User: The target is the tyrosine recombinase XerC from Methanobrevibacter: MVIFMKNDLIDLIKTKMEPHLSEIQLYELNRNLQVILRNFNVVKLDRNLSTEVSKGNLELLMSFLSAKEIEGCSKKTITYYRNTILKMLDKINLRIENITTDDLRKYLSDYKNQSNASKSTIDNIRRVLSSFFSWLEDEDYIPKNPVRRIHRIKTKNVVKEVISDENFEVLRDNCNNIRDLAMIELLASTGYV

The starting minibinder is: DPLLEAVMRAERQTRRAFRRFINTLDNHGGDPDAVDRAFDALMAKNKEHVRLAEMYVRQLAAQ

The predicted pose of the binder on its target:
Amino acid sequence: MVIFMKNDLIDLIKTKMEPHLSEIQLYELNRNLQVILRNFNVVKLDRNLSTEVSKGNLELLMSFLSAKEIEGCSKKTITYYRNTILKMLDKINLRIENITTDDLRKYLSDYKNQSNASKSTIDNIRRVLSSFFSWLEDEDYIPKNPVRRIHRIKTKNVVKEVISDENFEVLRDNCNNIRDLAMIELLASTGYV
Amino acid sequence: DPLLEAVMRAERQTRRAFRRFINTLDNHGGDPDAVDRAFDALMAKNKEHVRLAEMYVRQLAAQ
Repeated sequence: MVIFMKNDLIDLIKTKMEPHLSEIQLYELNRNLQVILRNFNVVKLDRNLSTEVSKGNLELLMSFLSAKEIEGCSKKTITYYRNTILKMLDKINLRIENITTDDLRKYLSDYKNQSNASKSTIDNIRRVLSSFFSWLEDEDYIPKNPVRRIHRIKTKNVVKEVISDENFEVLRDNCNNIRDLAMIELLASTGYV
Repeated sequence: DPLLEAVMRAERQTRRAFRRFINTLDNHGGDPDAVDRAFDALMAKNKEHVRLAEMYVRQLAAQ
């Protein structure tokens, strides 16, 4: 976390406004900012996600694991949940509240491709992540569960790997006819057939 | 500011402990005692980091 003093904030504002204001207007802006901010403490938030993510994310994980322990989950299950969620958090490296459905789809796809994990293993990971994000939503730590759409895709016959939006766009752009596009869409929507 | 420096040091120590935990999972995942020790170390560093960060925020609010 990096702290800016009030004068640093004022200087940034003046610099941004310089092409739009006269020197007299900049002087008055500075005086008003000095007066207004006199009773405030100014702190700049560090957007370095690798450090901030570890702190906040671990607290949320521990709360979830505590809830699972109270519900009667075995120590073995809690350990599996912990390790599975921490590996996801390491790989995505975002604050939990900023993790999207597409981030999770890419994580599962990359996991399968890089580890040759079975479909059963990938589905077990998805179920752990679904449990975690559902709990976060139920406890009001996040507004919407990003795994919910992934879970519905799996219950409707899942392809062996998740096609990212970027990869789908590449396939579509290189498609020469409607039949090939329909085939790609069908493969994306089916599971093991 | 010594308190800010302590916060930043605790942040780095937590990040390092997190990487060590992940490396332990990848290299020694079949040794549950090693994994649990690495996790406990991570949680200890995280707890100290949170404690110092809360102290620093309180110091800023008092100015």

What is the site like?

Model: It spans target helices bearing hydrophobic L58, M62 and L86 among charged E59, R82, K87 and D90, plus a loop from S50 to V53. The two-helix binder starts without a reliable docking position. Every structure and outcome here is a prediction, with no measured affinity behind it.

User: What happens to affinity with M8F and R19L in the binder's first helix and L42R in its second? None of the old residues has a defined partner.

Model: Predicted affinity falls. The variant has no settled placement either, so contacts cannot explain why.

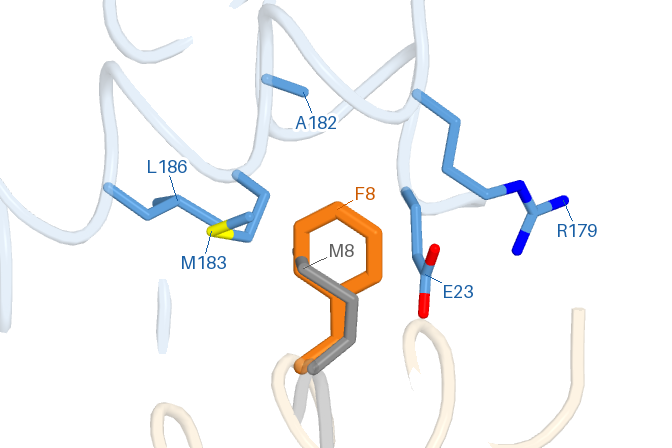
M8F, with the old side chain gray, the new one orange, and target E23, R179, A182, M183 and L186 blue. The close-ups each come from a single predicted structure, whose polar contacts are dashed; the text counts only contacts that most of the models share.

User: Is L25S, at another first-helix position without a defined partner, bad news for binding?

Model: Yes, binding is predicted to weaken. Serine offers less hydrophobic surface, but with docking still uncertain, that explanation is a guess.

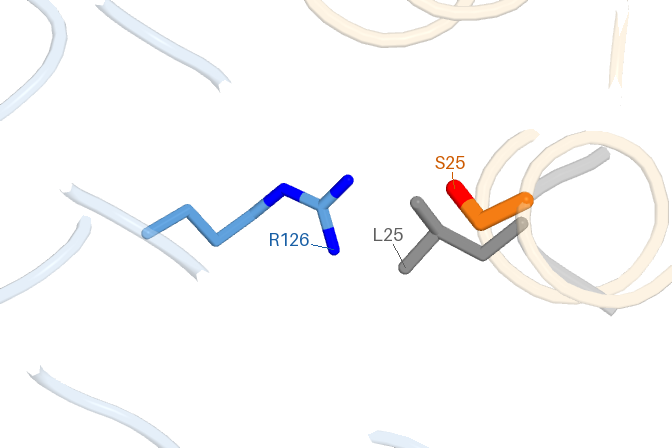
L25S with target R126.

User: Assume M8I and M43I, replacing an unplaced methionine in each helix. Is binding predicted to drop?

Model: No, it is predicted to rise sharply, and this variant becomes the template for further substitutions. The binder now docks convincingly, with I43 against target M62 and I8 making no lasting contact. The stiffer, branched isoleucine may fit well beside M62, though neither substitution is tested alone.

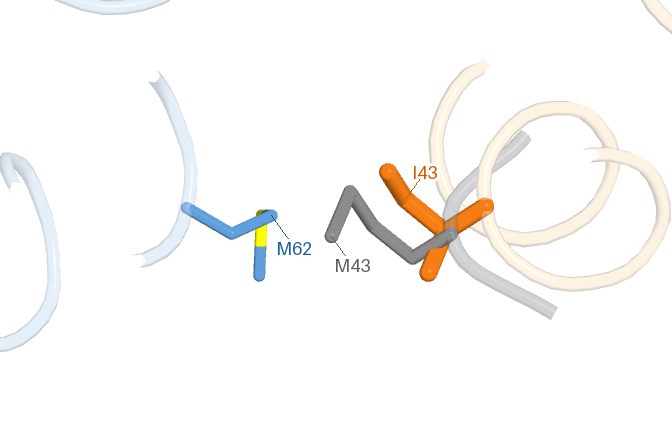
M43I with target M62.

User: In the second helix, D36 forms a salt bridge with target R82, L42 touches target L58, and E54 touches target V53. What would you anticipate from D36Q, L42A and E54R?

Model: A steep predicted decline, with no dependable docking. Losing a charge pair and shrinking a hydrophobic contact could each contribute.

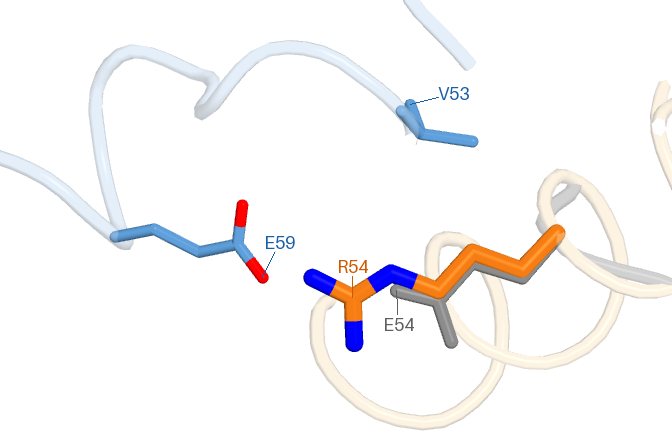
E54R with target V53 and E59.

User: Does E54N alone, at that same contact with target V53, make the binder less effective?

Model: No, more effective in the prediction, and this is the new template. The binder shifts: N54 rests against target E52 and hydrogen-bonds to the backbone of target V53, which binder A53 now also touches. A short, neutral amide probably suits the loop's exposed backbone.

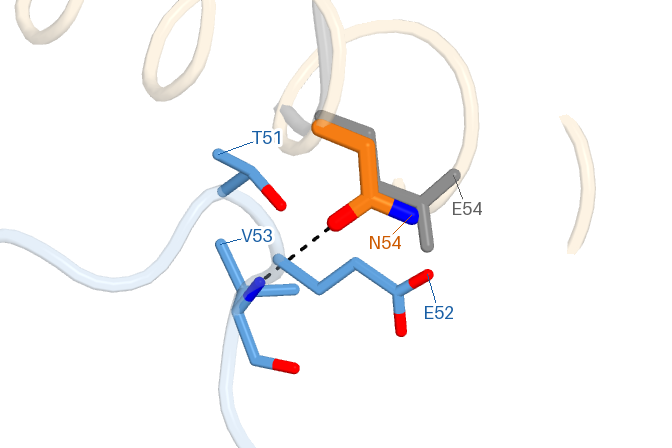
E54N with target T51, E52 and V53.

User: Binder L42 leans on target L58. How should L42F rank against the template?

Model: Far below it in predicted binding, with no clear placement. Phenylalanine is also hydrophobic, so its larger, flat ring is probably the wrong fit.

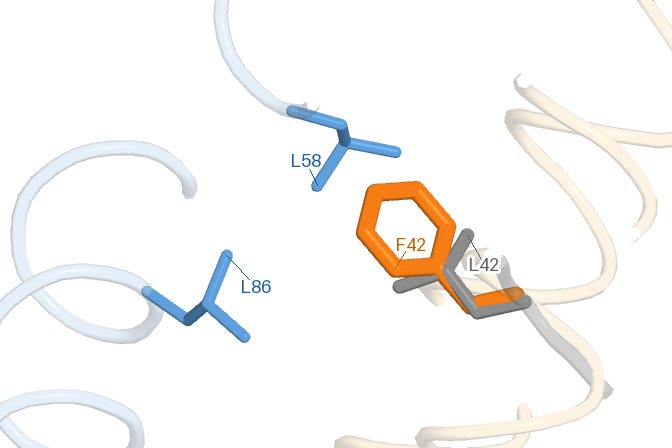
L42F with target L58 and L86.

User: What happens with I22K, V35G and F39Y? First-helix I22 touches target K87 and D90. In the second helix, V35 grazes target R82 and N83, and F39 meets target M62, R82 and L86.

Model: Predicted affinity falls a long way, and docking becomes uncertain. Lysine might repel target K87 and glycine might loosen the helix, but the three effects cannot be separated.

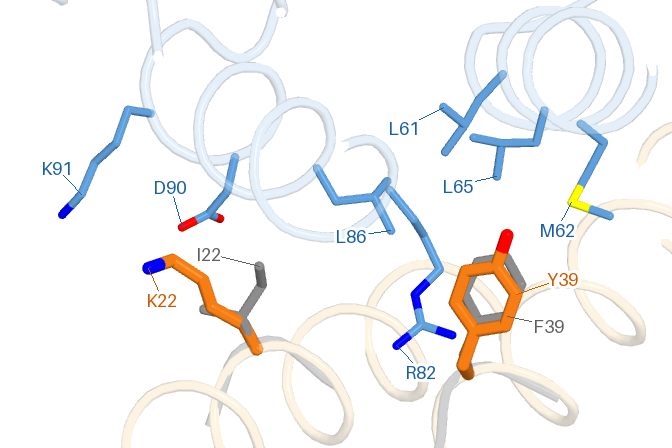
F39Y and I22K with target residues including M62, R82, L86 and D90.

User: Are I22V and L25I bad news? I22 lies against target K87 and D90, and L25 against target N83 and K87.

Model: Yes, predicted binding is much weaker, with no reliable docking. Valine shortens the reach and isoleucine moves the branch toward the backbone, so these contacts may depend on exact shape.

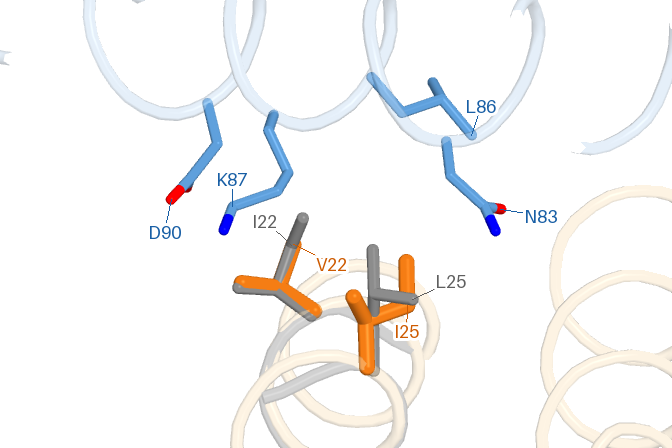
I22V and L25I with target N83, L86, K87 and D90.

User: Assume I8M, F39Y and V57Q. Binder I8 has no steady partner, F39 meets target M62, R82 and L86, and V57, late in the second helix, touches target T51. Is binding predicted to drop?

Model: No, it is predicted to rise, and all three carry forward. Q57 hydrogen-bonds to the backbone of target S50 and touches T51 and E52. Y39 keeps target R82 and L86 but loses M62, while M8 stays off the interface. Glutamine's reach to the loop is a plausible benefit, though it is not isolated. Evidently tyrosine at 39 can be accommodated.

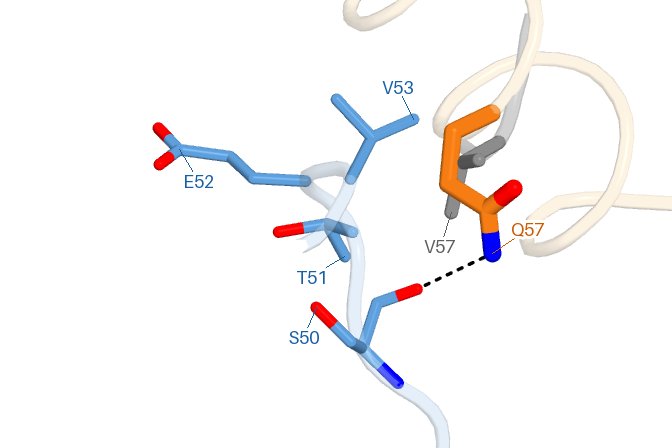
V57Q with target S50, T51, E52 and V53.

User: What would you anticipate from Y39F, A53V and N54R? Y39 touches target R82 and L86, binder A53 touches target V53, and N54 touches target E52 while bonding to the loop backbone.

Model: A predicted decline. F39 regains target M62 and R54 touches target V53, but the backbone bond goes and the binder's new valine has no steady partner. The binder shifts, also losing N46's hydrogen bond to target E59, Q57's to S50, and R58's contact with T51. Bulkier side chains may unseat this end of the helix.

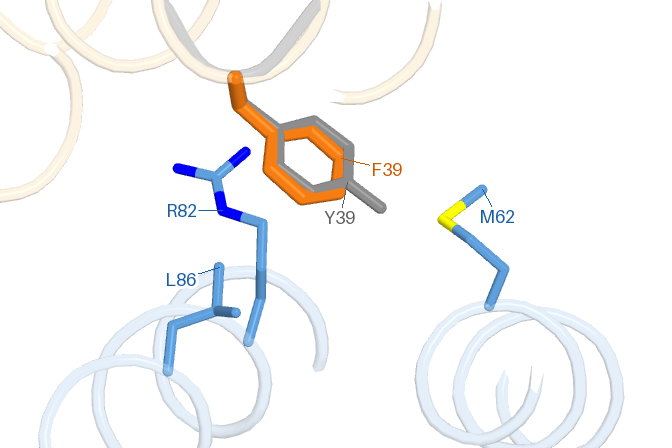
Y39F with target M62, R82 and L86.

User: Do R19Q, I43M and H49F make the binder less effective? R19 forms a salt bridge with target D90, I43 touches target M62, and second-helix H49 has no steady partner.

Model: Yes, far less effective in the prediction, with no settled docking. Losing the salt bridge and restoring the starting methionine are both plausible causes.

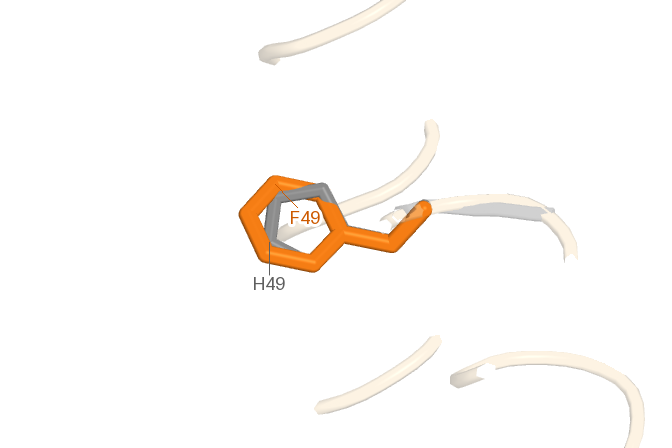
H49F, with no target residue close enough to draw.

User: How should R19L, Y39L and N54R rank? R19 pairs with target D90, Y39 covers target R82 and L86, and N54 holds the loop at E52 and V53.

Model: Far below the template in predicted binding, without a trustworthy placement. A charge pair, an aromatic ring and a short amide disappear together, so no single loss can be blamed.

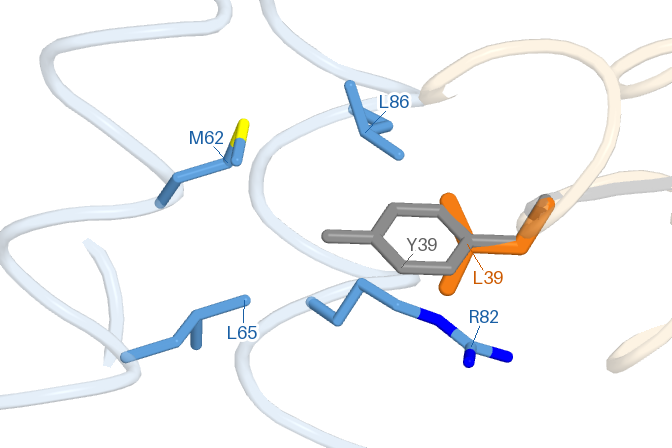
Y39L with target M62, L65, R82 and L86.

User: First-helix F21 rests on target L86. What happens with F21L?

Model: Predicted affinity falls. L21 still reaches L86, but binder I22 loses its contact with target K87, and binder D26 its salt bridge to that lysine. The larger ring probably positions this helix for its neighbors.

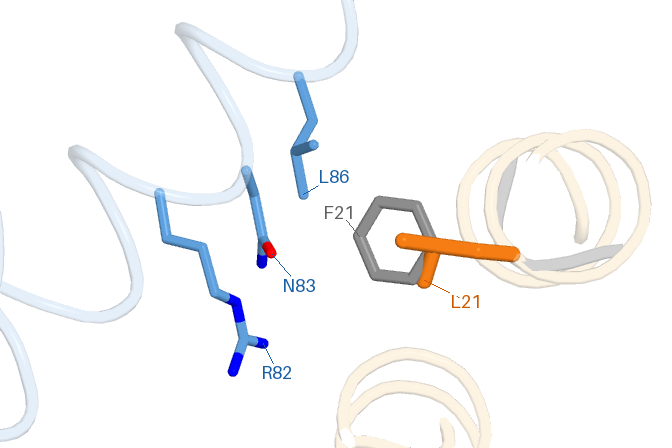
F21L with target R82, N83 and L86.

User: Is L42A alone bad news, given L42's contact with target L58?

Model: Yes, predicted binding drops heavily. A42 makes no steady contact, and the binder shifts so that F18 and I43 meet target L58 instead. F18 loses target D90, I43 loses M62, and N46 loses its bond to E59. With both alanine and phenylalanine faring poorly, leucine's size seems to keep the helices in register with the target.

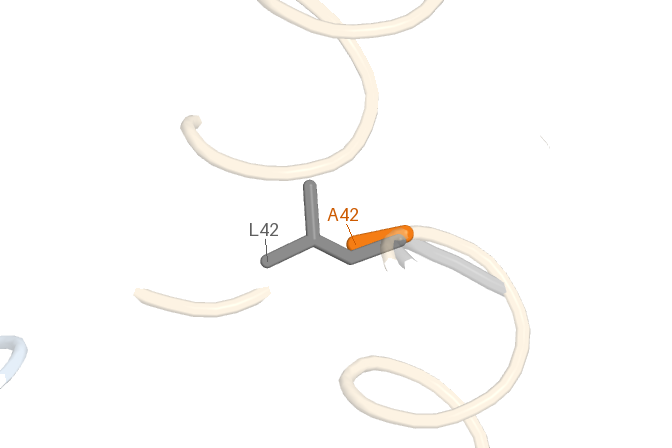
L42A, with no target residue close enough to draw.

User: Assume L25Q, N46D and A53N. L25 touches target N83 and K87, second-helix N46 touches target L58 and hydrogen-bonds to E59, and A53 meets target V53. Is binding predicted to drop?

Model: Yes, steeply, and the docking is no longer clear. Aspartate would face the like charge of target E59, while two nonpolar contacts turn polar. Any of these could matter.

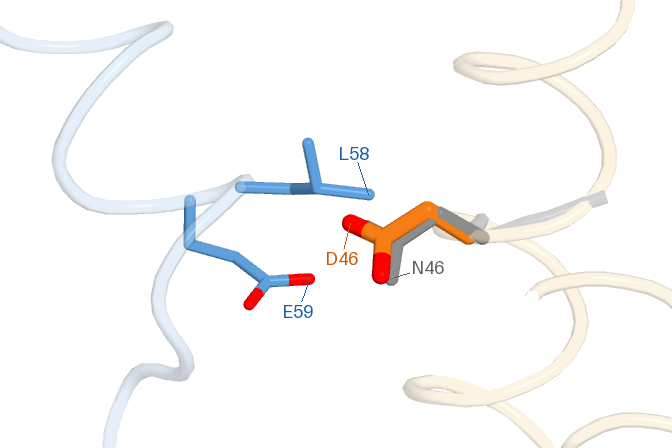
N46D with target L58 and E59.

User: What would you anticipate from D26F and I43T? D26 pairs with target K87, and I43 touches target M62.

Model: A large predicted decline, with no reliable placement. Phenylalanine cannot form the salt bridge and threonine offers M62 less hydrophobic surface, so either or both may be responsible.

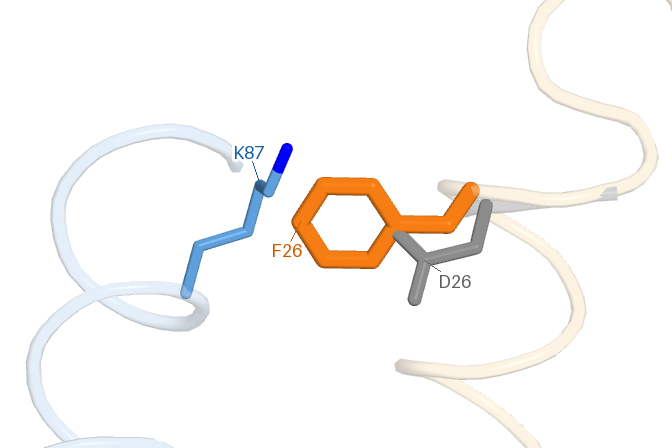
D26F with target K87.

User: Which design is best overall, and what does this target want?

Model: The best carries F39Y, M43I, E54N and V57Q: DPLLEAVMRAERQTRRAFRRFINTLDNHGGDPDAVDRAYDALIAKNKEHVRLANMYQRQLAAQ

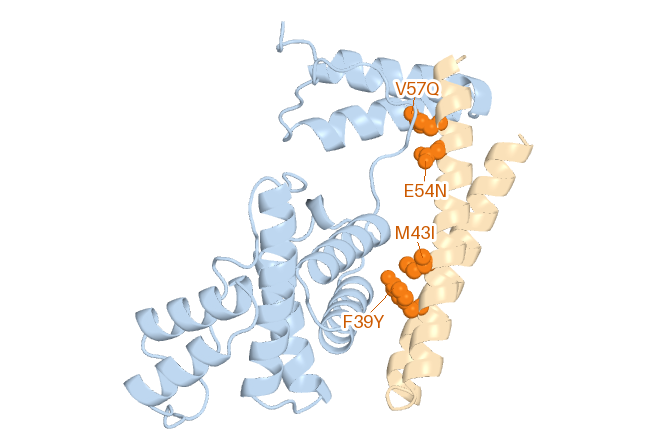
The final complex, with the target pale blue, the binder pale orange, and side chains that differ from the start as orange spheres.

It docks confidently and is predicted to bind far better than the start. The predictions favor a closely fitted hydrophobic center: binder L42 on target L58, I43 on M62, and aromatic F18, F21 and Y39 around L86. Binder I22 and L25 add nonpolar contact along target K87.

Around that center, the favored design pairs opposite charges: binder R19 with target D90, D26 with K87, and D36 with R82. Neutral amides supply hydrogen bonds, from binder N46 to target E59 and from N54 and Q57 to the loop backbone, beside a small A53.

Single substitutions give the clearest predictions: keep leucine at binder position 42, avoid shrinking F21 to leucine, and prefer asparagine to glutamate at 54. Combined substitutions argue more tentatively against removing the salt bridges, reshaping 22, 25 or 43, putting an acid opposite target E59, or adding bulk at binder positions 53 and 54.